The starting design is a 67-residue minibinder that lays its first helix across a DUF1844 domain-containing protein, with a loop and its second helix alongside. All structures and outcomes described here are computed predictions, not laboratory measurements.

Target sequence: MSAEEKNPLHFHPPMADMFADEDSARFFQIVQMLQRSTMLHMGYLPDQENAFHYNLLEAKEGIEVLRMFQKKTLGNLTTQETQMLRTVISELQMQFTKAPQLHRKRQEEQAQSEVIRETFNKPQDGPVEDLSTSASSEEE

Starting binder: SSDPAEVEARSLMPLVLIVGRIYLANPGERSPRQRSGLIRALSEIAAALRDPDQRREVEDVLRRVAA

Predicted complex (target, then binder):
Amino acid sequence: MSAEEKNPLHFHPPMADMFADEDSARFFQIVQMLQRSTMLHMGYLPDQENAFHYNLLEAKEGIEVLRMFQKKTLGNLTTQETQMLRTVISELQMQFTKAPQLHRKRQEEQAQSEVIRETFNKPQDGPVEDLSTSASSEEE
Amino acid sequence: SSDPAEVEARSLMPLVLIVGRIYLANPGERSPRQRSGLIRALSEIAAALRDPDQRREVEDVLRRVAA
């Protein structure tokens, strides 16, 4: 019986197989969680309730947490782990610079729609703030 | 789109692409297990992505890993 292949930590079995050992896979999972959270704060991904957020202060903090991880793990990572972490940070920094433009585009599209419909249905099922951050998709 | 599978693919795409490129850059450290895992992950991500540029990027890495 292979306990490792039945472990819920393998909830993404292809993820575990991509790494030479399970600790590298766990390291990348933590980095991915921070990356996902940072992308959520930049409006690139919706939350679990399918709502978009835009909070650059939180996004910047997510990047700074990853940079702190990079500094505090210096000398203790494999070459592959080091390269992966460096590349994730670089890509998030690039996305951070582009996030205001994508947010502005979403705001313009929403403002044209929502301002027209401000009658009895003004309160929506979710906070209006989440709608103000969804602009990055290639929607028509 | 708000399709949960597409959202998951977009969140995983950067990580899996980085791992795939590291695999390609280190031919002496490749294993059949890693190759199979990458092929499955890249294939599932490509199938779920809707943005053609993102899909093409994933498919390019998949082709090189599978070669």

On the binder's first helix, Ser11 hydrogen-bonds to target Gln32 and Arg36, while Leu15 and Ile18 cover a largely hydrophobic patch including target Phe28, Met84 and Val88. Binder Arg33 and Arg40 form salt bridges with target Asp17.

If R10Q and G37A are made, would you expect a stronger or weaker binder? Weaker, by prediction, so the start remains the current lead. Binder Arg10 hydrogen-bonds to the backbone of target Tyr44, and Gly37, on the binder's second helix, grazes target Pro14, Asp17 and Met18. The variant cannot be placed reliably, so there are no new contacts to explain the result.

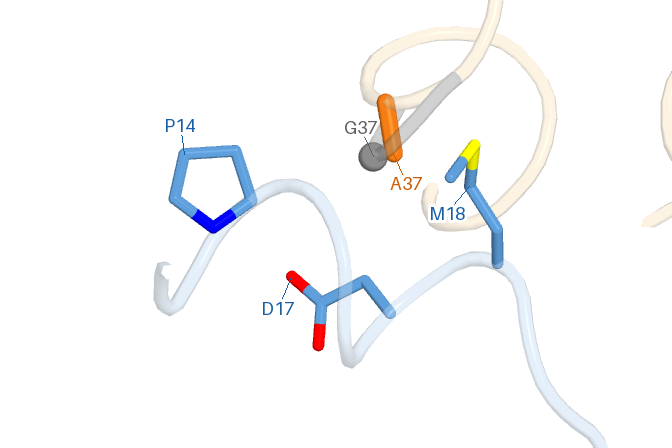
G37A is shown by target Pro14, Asp17 and Met18, with the old residue gray, the new one orange and the target's residues blue. Here and below, any dashes link polar atoms that lie close in one sampled model; the text counts only contacts that most of the models share.

Suppose your budget covers only variants that improve binding: does V7I with R10M qualify? It qualifies; predicted binding rises sharply, and this becomes the current lead. On the first helix, Met10 gives up arginine's hydrogen bond and settles against target Pro46, previously covered by binder Val7. The new Ile7 only skims that target loop. Methionine plausibly suits the nonpolar proline ring, though this round does not separate the mutations.

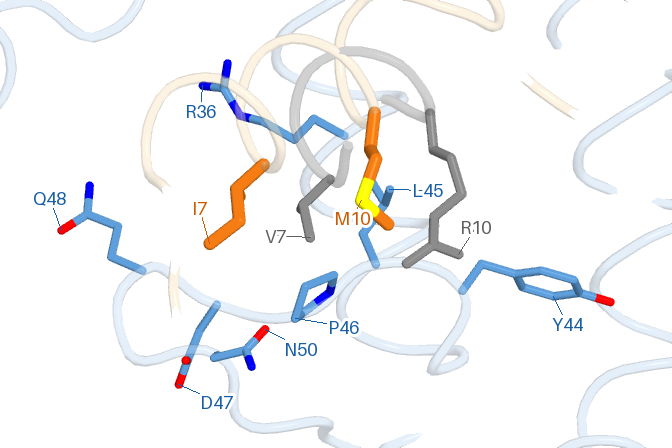
V7I and R10M are shown with target Tyr44, Pro46 and nearby residues.

Do A9L and I18V make the binder stick better? No, modelled binding is much worse. Binder Leu9 gains only a faint contact where alanine has no steady one. Binder Val18 keeps target Met84 and Thr87 but loses isoleucine's hold on Val88 and Glu91, suggesting that valine is too short to span this patch.

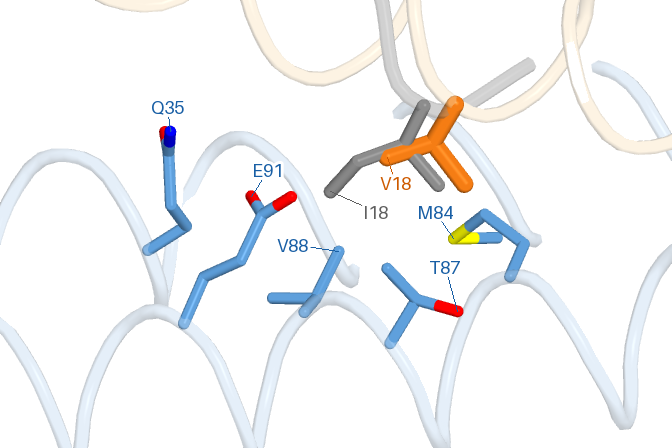
I18V is shown with target Met84, Thr87, Val88 and Glu91.

Is L12V with L15V harmful or helpful? Very harmful, the prediction says. Binder residue 12 moves from target Gln32 to Met15. Binder Val15 keeps target Phe28 and Met84 and adds Thr87, but loses Val31 and Gln32 as the binder changes position. Leucine's longer reach may be what seats the middle of this helix.

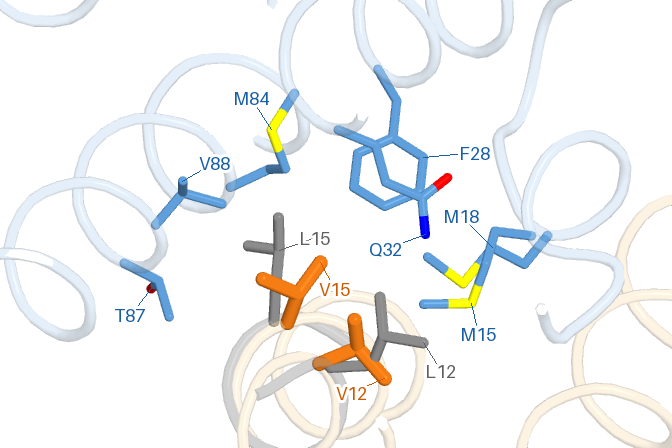
L15V and L12V appear near target Met15, Phe28, Gln32 and Met84, with the old binder laid onto the new pose.

Would L15Y and I18L give a stronger or weaker binder? A far weaker one is predicted. Binder Tyr15 retains target Phe28 and Gln32 but not Val31 or Met84, and binder Leu18 holds only target Thr87. The pose moves too. Both side chains remain large, so this patch seems to select for shape as well as bulk.

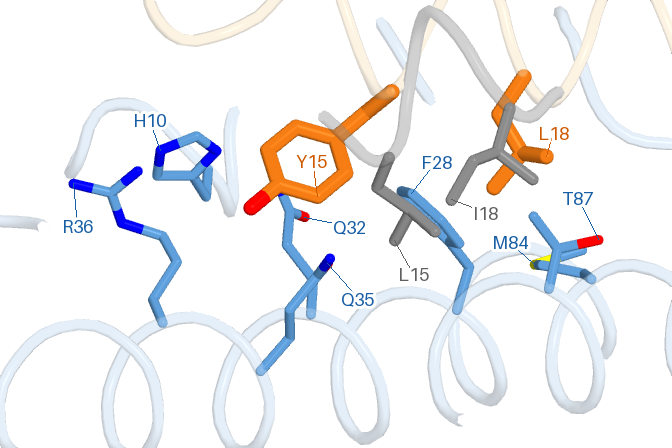
L15Y and I18L are shown with target Phe28, Gln32, Met84 and Thr87.

Does A5L with G37V earn a place on a tight budget? It doesn't; expected binding falls steeply, and no dependable pose emerges. In the current lead, Ala5 has no lasting target contact, while Gly37 lies just against target Asp17 and Met18. Crowding there is a reasonable guess, since the first round also enlarges this glycine.

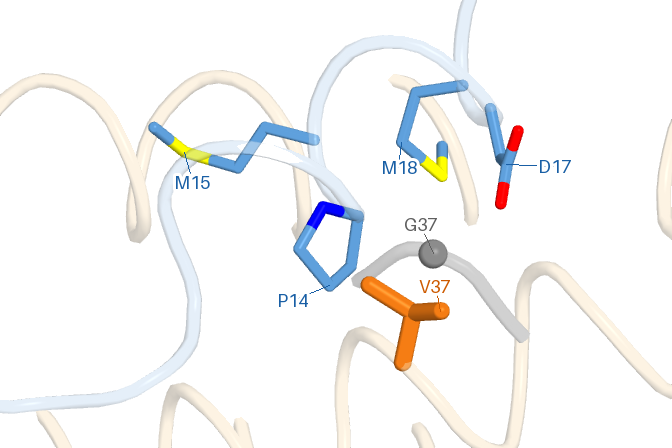
G37V is shown with target Pro14, Met15, Asp17 and Met18.

Do P14Y and I22N tighten the binder's grip? No, they make computed binding much worse. On the first helix, Pro14 rests on target Met39, whereas tyrosine merely brushes target Gln35 and Gln95. Binder Asn22 hardly reaches target Gln83 and Met84, which isoleucine packs against. Either loss of packing could contribute.

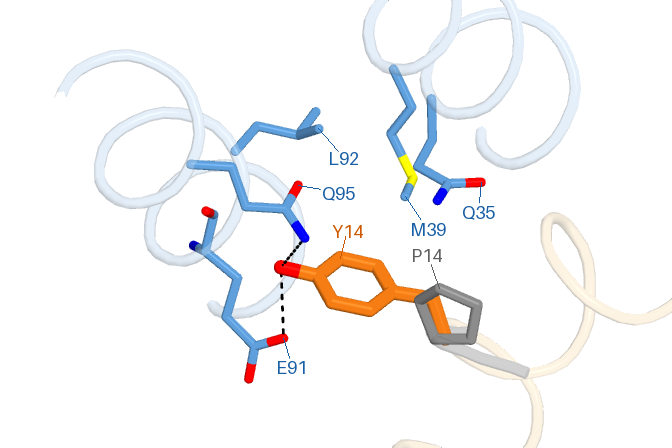
P14Y is shown with target Gln35, Met39 and Gln95.

Is A5W with R33I harmful or helpful? Helpful, by prediction, and both mutations join V7I and R10M in the current lead. In the binder's loop, Ile33 trades arginine's salt bridge with target Asp17 for packing on Phe19 and Gln80, and neighboring binder Pro32 gains a backbone hydrogen bond with target Ala20. Binder Trp5 adds only glancing contact with target Asn7 and Pro8. The reseated loop looks the likelier cause, but neither mutation is tested alone.

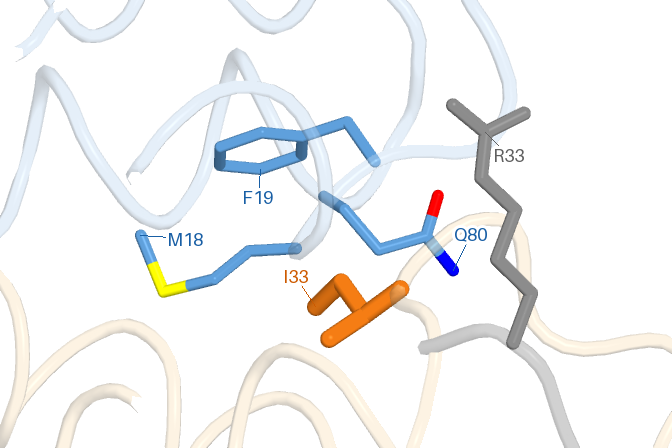
R33I appears by target Met18, Phe19 and Gln80, with the old binder laid onto the new pose.

With L12S and V19L, would you call the result stronger or weaker? Much weaker, as modelled. Binder Ser12 hydrogen-bonds to target Arg36 in place of leucine's packing on Met15 and Gln32. Binder Leu19 keeps target Phe28 but exchanges Phe19 for Met18 and Met84. Between them, binder Leu15 loses target Phe28 and Val31, so the new contacts may come at the expense of the hydrophobic center.

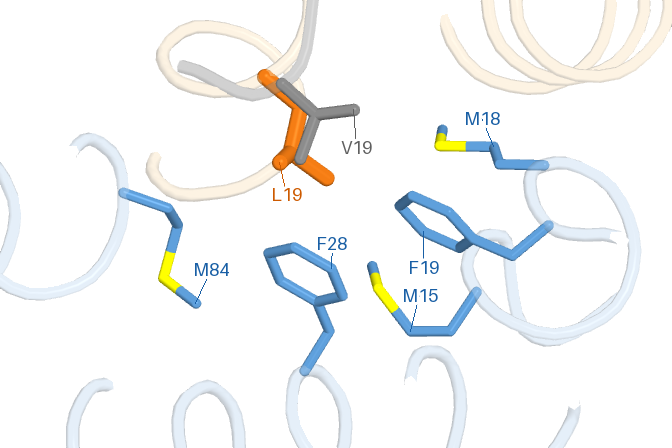
V19L is shown with target Met18, Phe19, Phe28 and Met84.

If only improvements are worth paying for, does L12R with I22N qualify? It doesn't; predicted binding is flat, and the current lead stays. Binder Arg12 leaves target Met15 and Gln32 for Phe11, Pro14 and a hydrogen bond to the His12 backbone, but sits near the like-charged target Arg36. Binder Asn22 hydrogen-bonds to target Gln80 and Gln83, where isoleucine only packs. These polar gains may offset the charge repulsion and some lost packing by binder Leu15 and Val16.

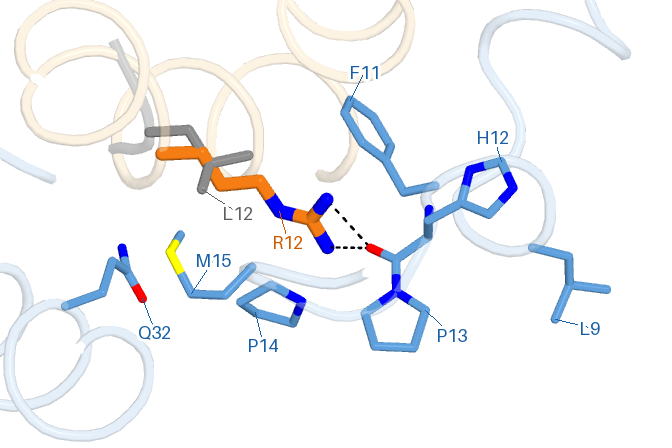
L12R is shown with target Phe11, His12, Pro14, Met15 and Gln32.

In your view, do W5A and G37A help the binder stick? No, binding is predicted to be far worse. Binder Ala5 loses tryptophan's light contacts, while Ala37 presses on target Asp17 and Met18, which glycine only grazes. The binder shifts, and its Ser11 loses a backbone hydrogen bond to target Gln32. Even a methyl group may be too much at position 37, although every test there includes another mutation.

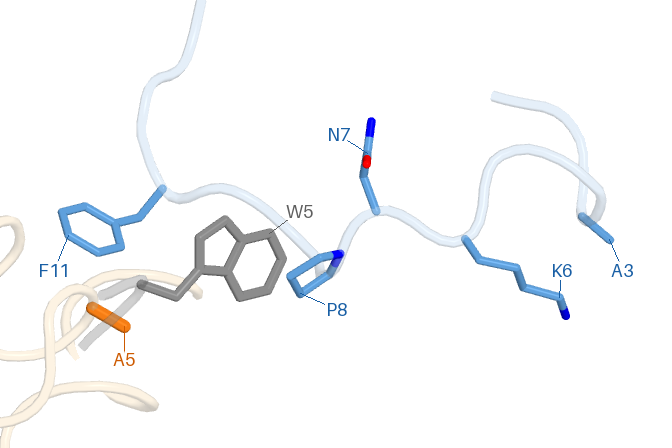
W5A is shown with target Asn7, Pro8 and Phe11.

Does I7S with Q34Y hurt or help? It hurts badly in the prediction. In the binder's loop, Tyr34 reproduces glutamine's backbone hydrogen bond to target Met18 and its packing on Met18, Phe19 and Ala20. Binder Ser7 loses isoleucine's light touch around target Pro46, and binder Val16 and Val19 come away from target Phe28. The small changes at the mutated sites do not readily explain so large a drop.

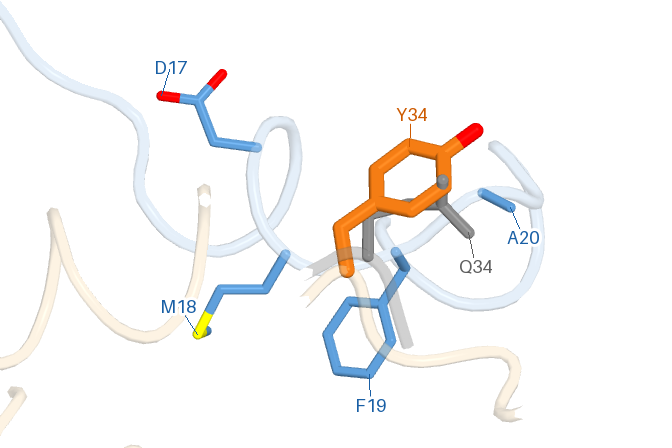
Q34Y is shown with target Asp17, Met18, Phe19 and Ala20.

Would W5K and S11M leave the binder stronger or weaker? Far weaker, as computed. Binder Lys5 keeps none of tryptophan's faint contacts. Binder Met11 packs against target Gln35, Arg36 and Met39 but lacks the backbone hydrogen bond to Gln32 seen with serine. The pose changes and binder Leu15 loses target Val31 and Gln32, perhaps because the long methionine displaces the helix.

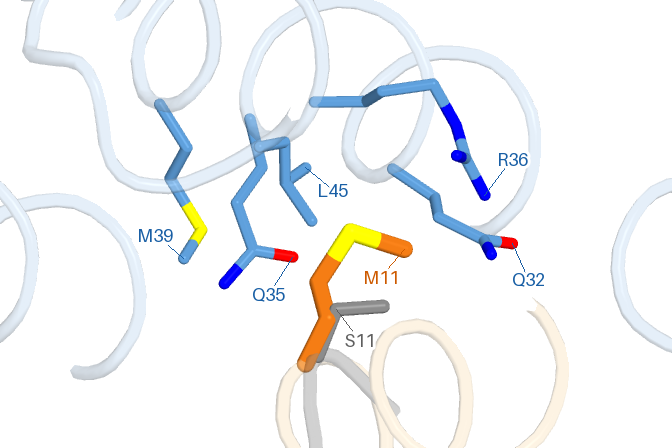
S11M appears by target Gln32, Gln35, Arg36 and Met39, with the old binder laid onto the new pose.

Is W5A with I22N worth funding as an improvement? It isn't; modelled binding drops a long way. Binder Ala5 again has no steady partner, and Asn22 keeps target Gln80 but loses Gln83 and Met84 as the binder moves. The hydrogen bonds that asparagine makes alongside L12R are absent, suggesting that its fit depends on the surrounding sequence.

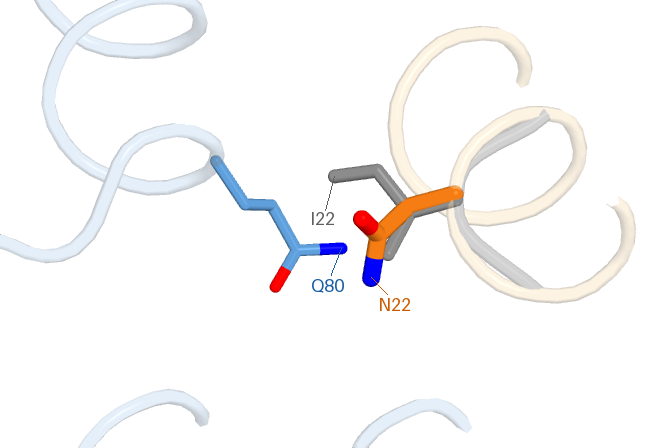
I22N appears by target Gln80, with the old binder laid onto the new pose.

Do P14N and I33F make the binder hold on better? No, they worsen predicted binding. Binder Asn14 still meets target Met39, and binder Phe33 still meets target Phe19 and Gln80. Binder Val19, however, loses target Phe19 and gains Met84. The larger ring may disturb nearby packing, but the contacts give no clear explanation.

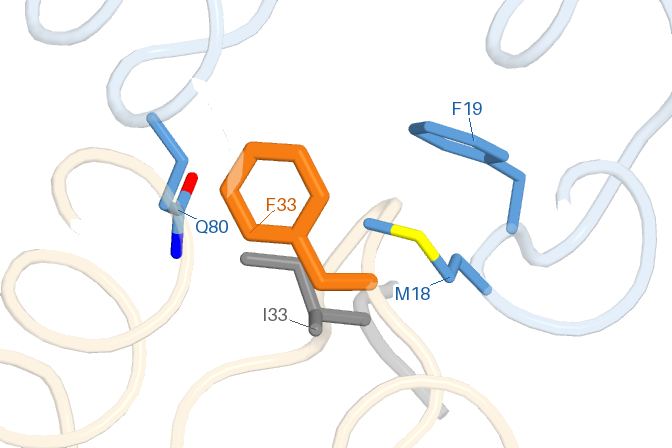
I33F is shown with target Met18, Phe19 and Gln80.

Is S2F with W5A harmful or helpful? Neither, by prediction, so the current lead stands. Near the binder's N-terminus, Ser2 scarcely meets target Asn50, whereas phenylalanine lies against target Pro46, Asn50 and Phe52, with a backbone hydrogen bond to Asn50. Binder Ala5 brushes target Phe11 instead of Asn7 and Pro8, and binder Pro32 loses its bond to target Ala20. Gains and losses may cancel, and Trp5 appears dispensable in this setting.

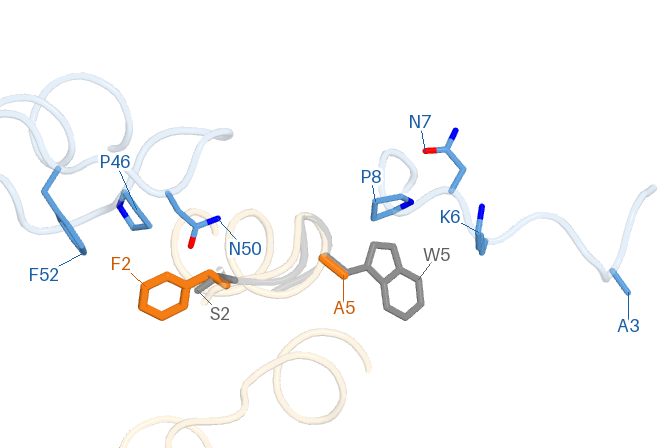
S2F and W5A are shown with target Asn7, Pro8, Pro46, Asn50 and Phe52.

If S11N and I33Y are made, is the binder stronger or weaker? Weaker, according to the prediction. Binder Asn11 preserves serine's contacts with target Gln32 and Arg36. Binder Tyr33 leaves target Gln80, hydrogen-bonding to the backbone of target Ala16 and lying along Asp17 through Ala20. Binder Pro32 and Gln34 lose their backbone-to-backbone bonds with the target, which points tentatively to the loop as the cause.

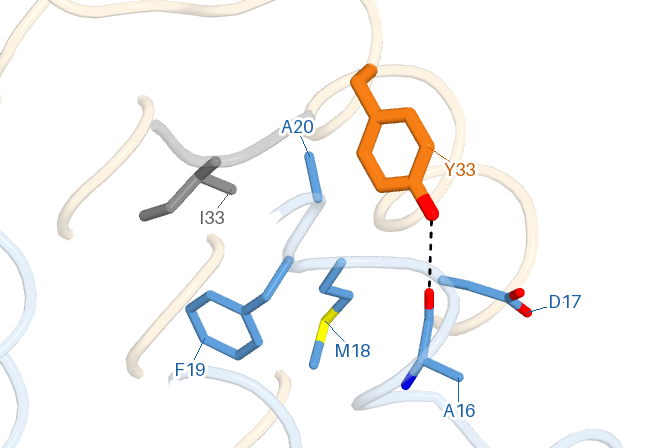
I33Y appears by target Ala16 through Ala20, with the old binder laid onto the new pose.

The best design overall carries V7I, R10M, A5W and R33I. It is predicted to bind far better than the start, and its interface is modelled with confidence.

Its sequence: SSDPWEIEAMSLMPLVLIVGRIYLANPGERSPIQRSGLIRALSEIAAALRDPDQRREVEDVLRRVAA

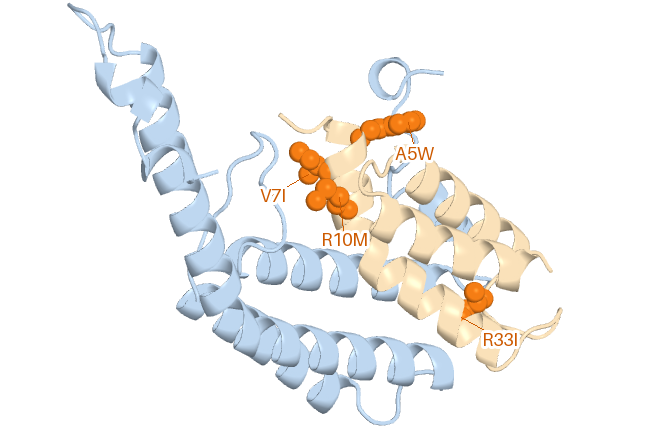
The final complex shows the target in pale blue and the binder in pale orange, with side chains that differ from the start as orange spheres.

Against this target, the predictions favor a first helix with closely fitted aliphatic side chains. Binder Leu15 and Ile18 cover the patch around target Phe28, Val31, Met84 and Val88, flanked by binder Leu12, Val16, Val19 and Ile22. They also favor binder Met10 on target Pro46, binder Pro14 on target Met39, and a small polar residue at binder position 11 that preserves the backbone hydrogen bond to target Gln32. In the binder's loop, Ile33 is preferred against target Phe19 and Gln80, with binder Pro32 and Gln34 bonding to the target backbone. On the second helix, Arg40 keeps its salt bridge with target Asp17.

Because the mutations come in pairs, the cautions are inferences. The predictions argue against enlarging binder Gly37, shortening or reshaping Leu15 and Ile18, putting a long side chain at position 11, or placing an aromatic ring at position 33. Added contacts count for little when the first helix moves out of place.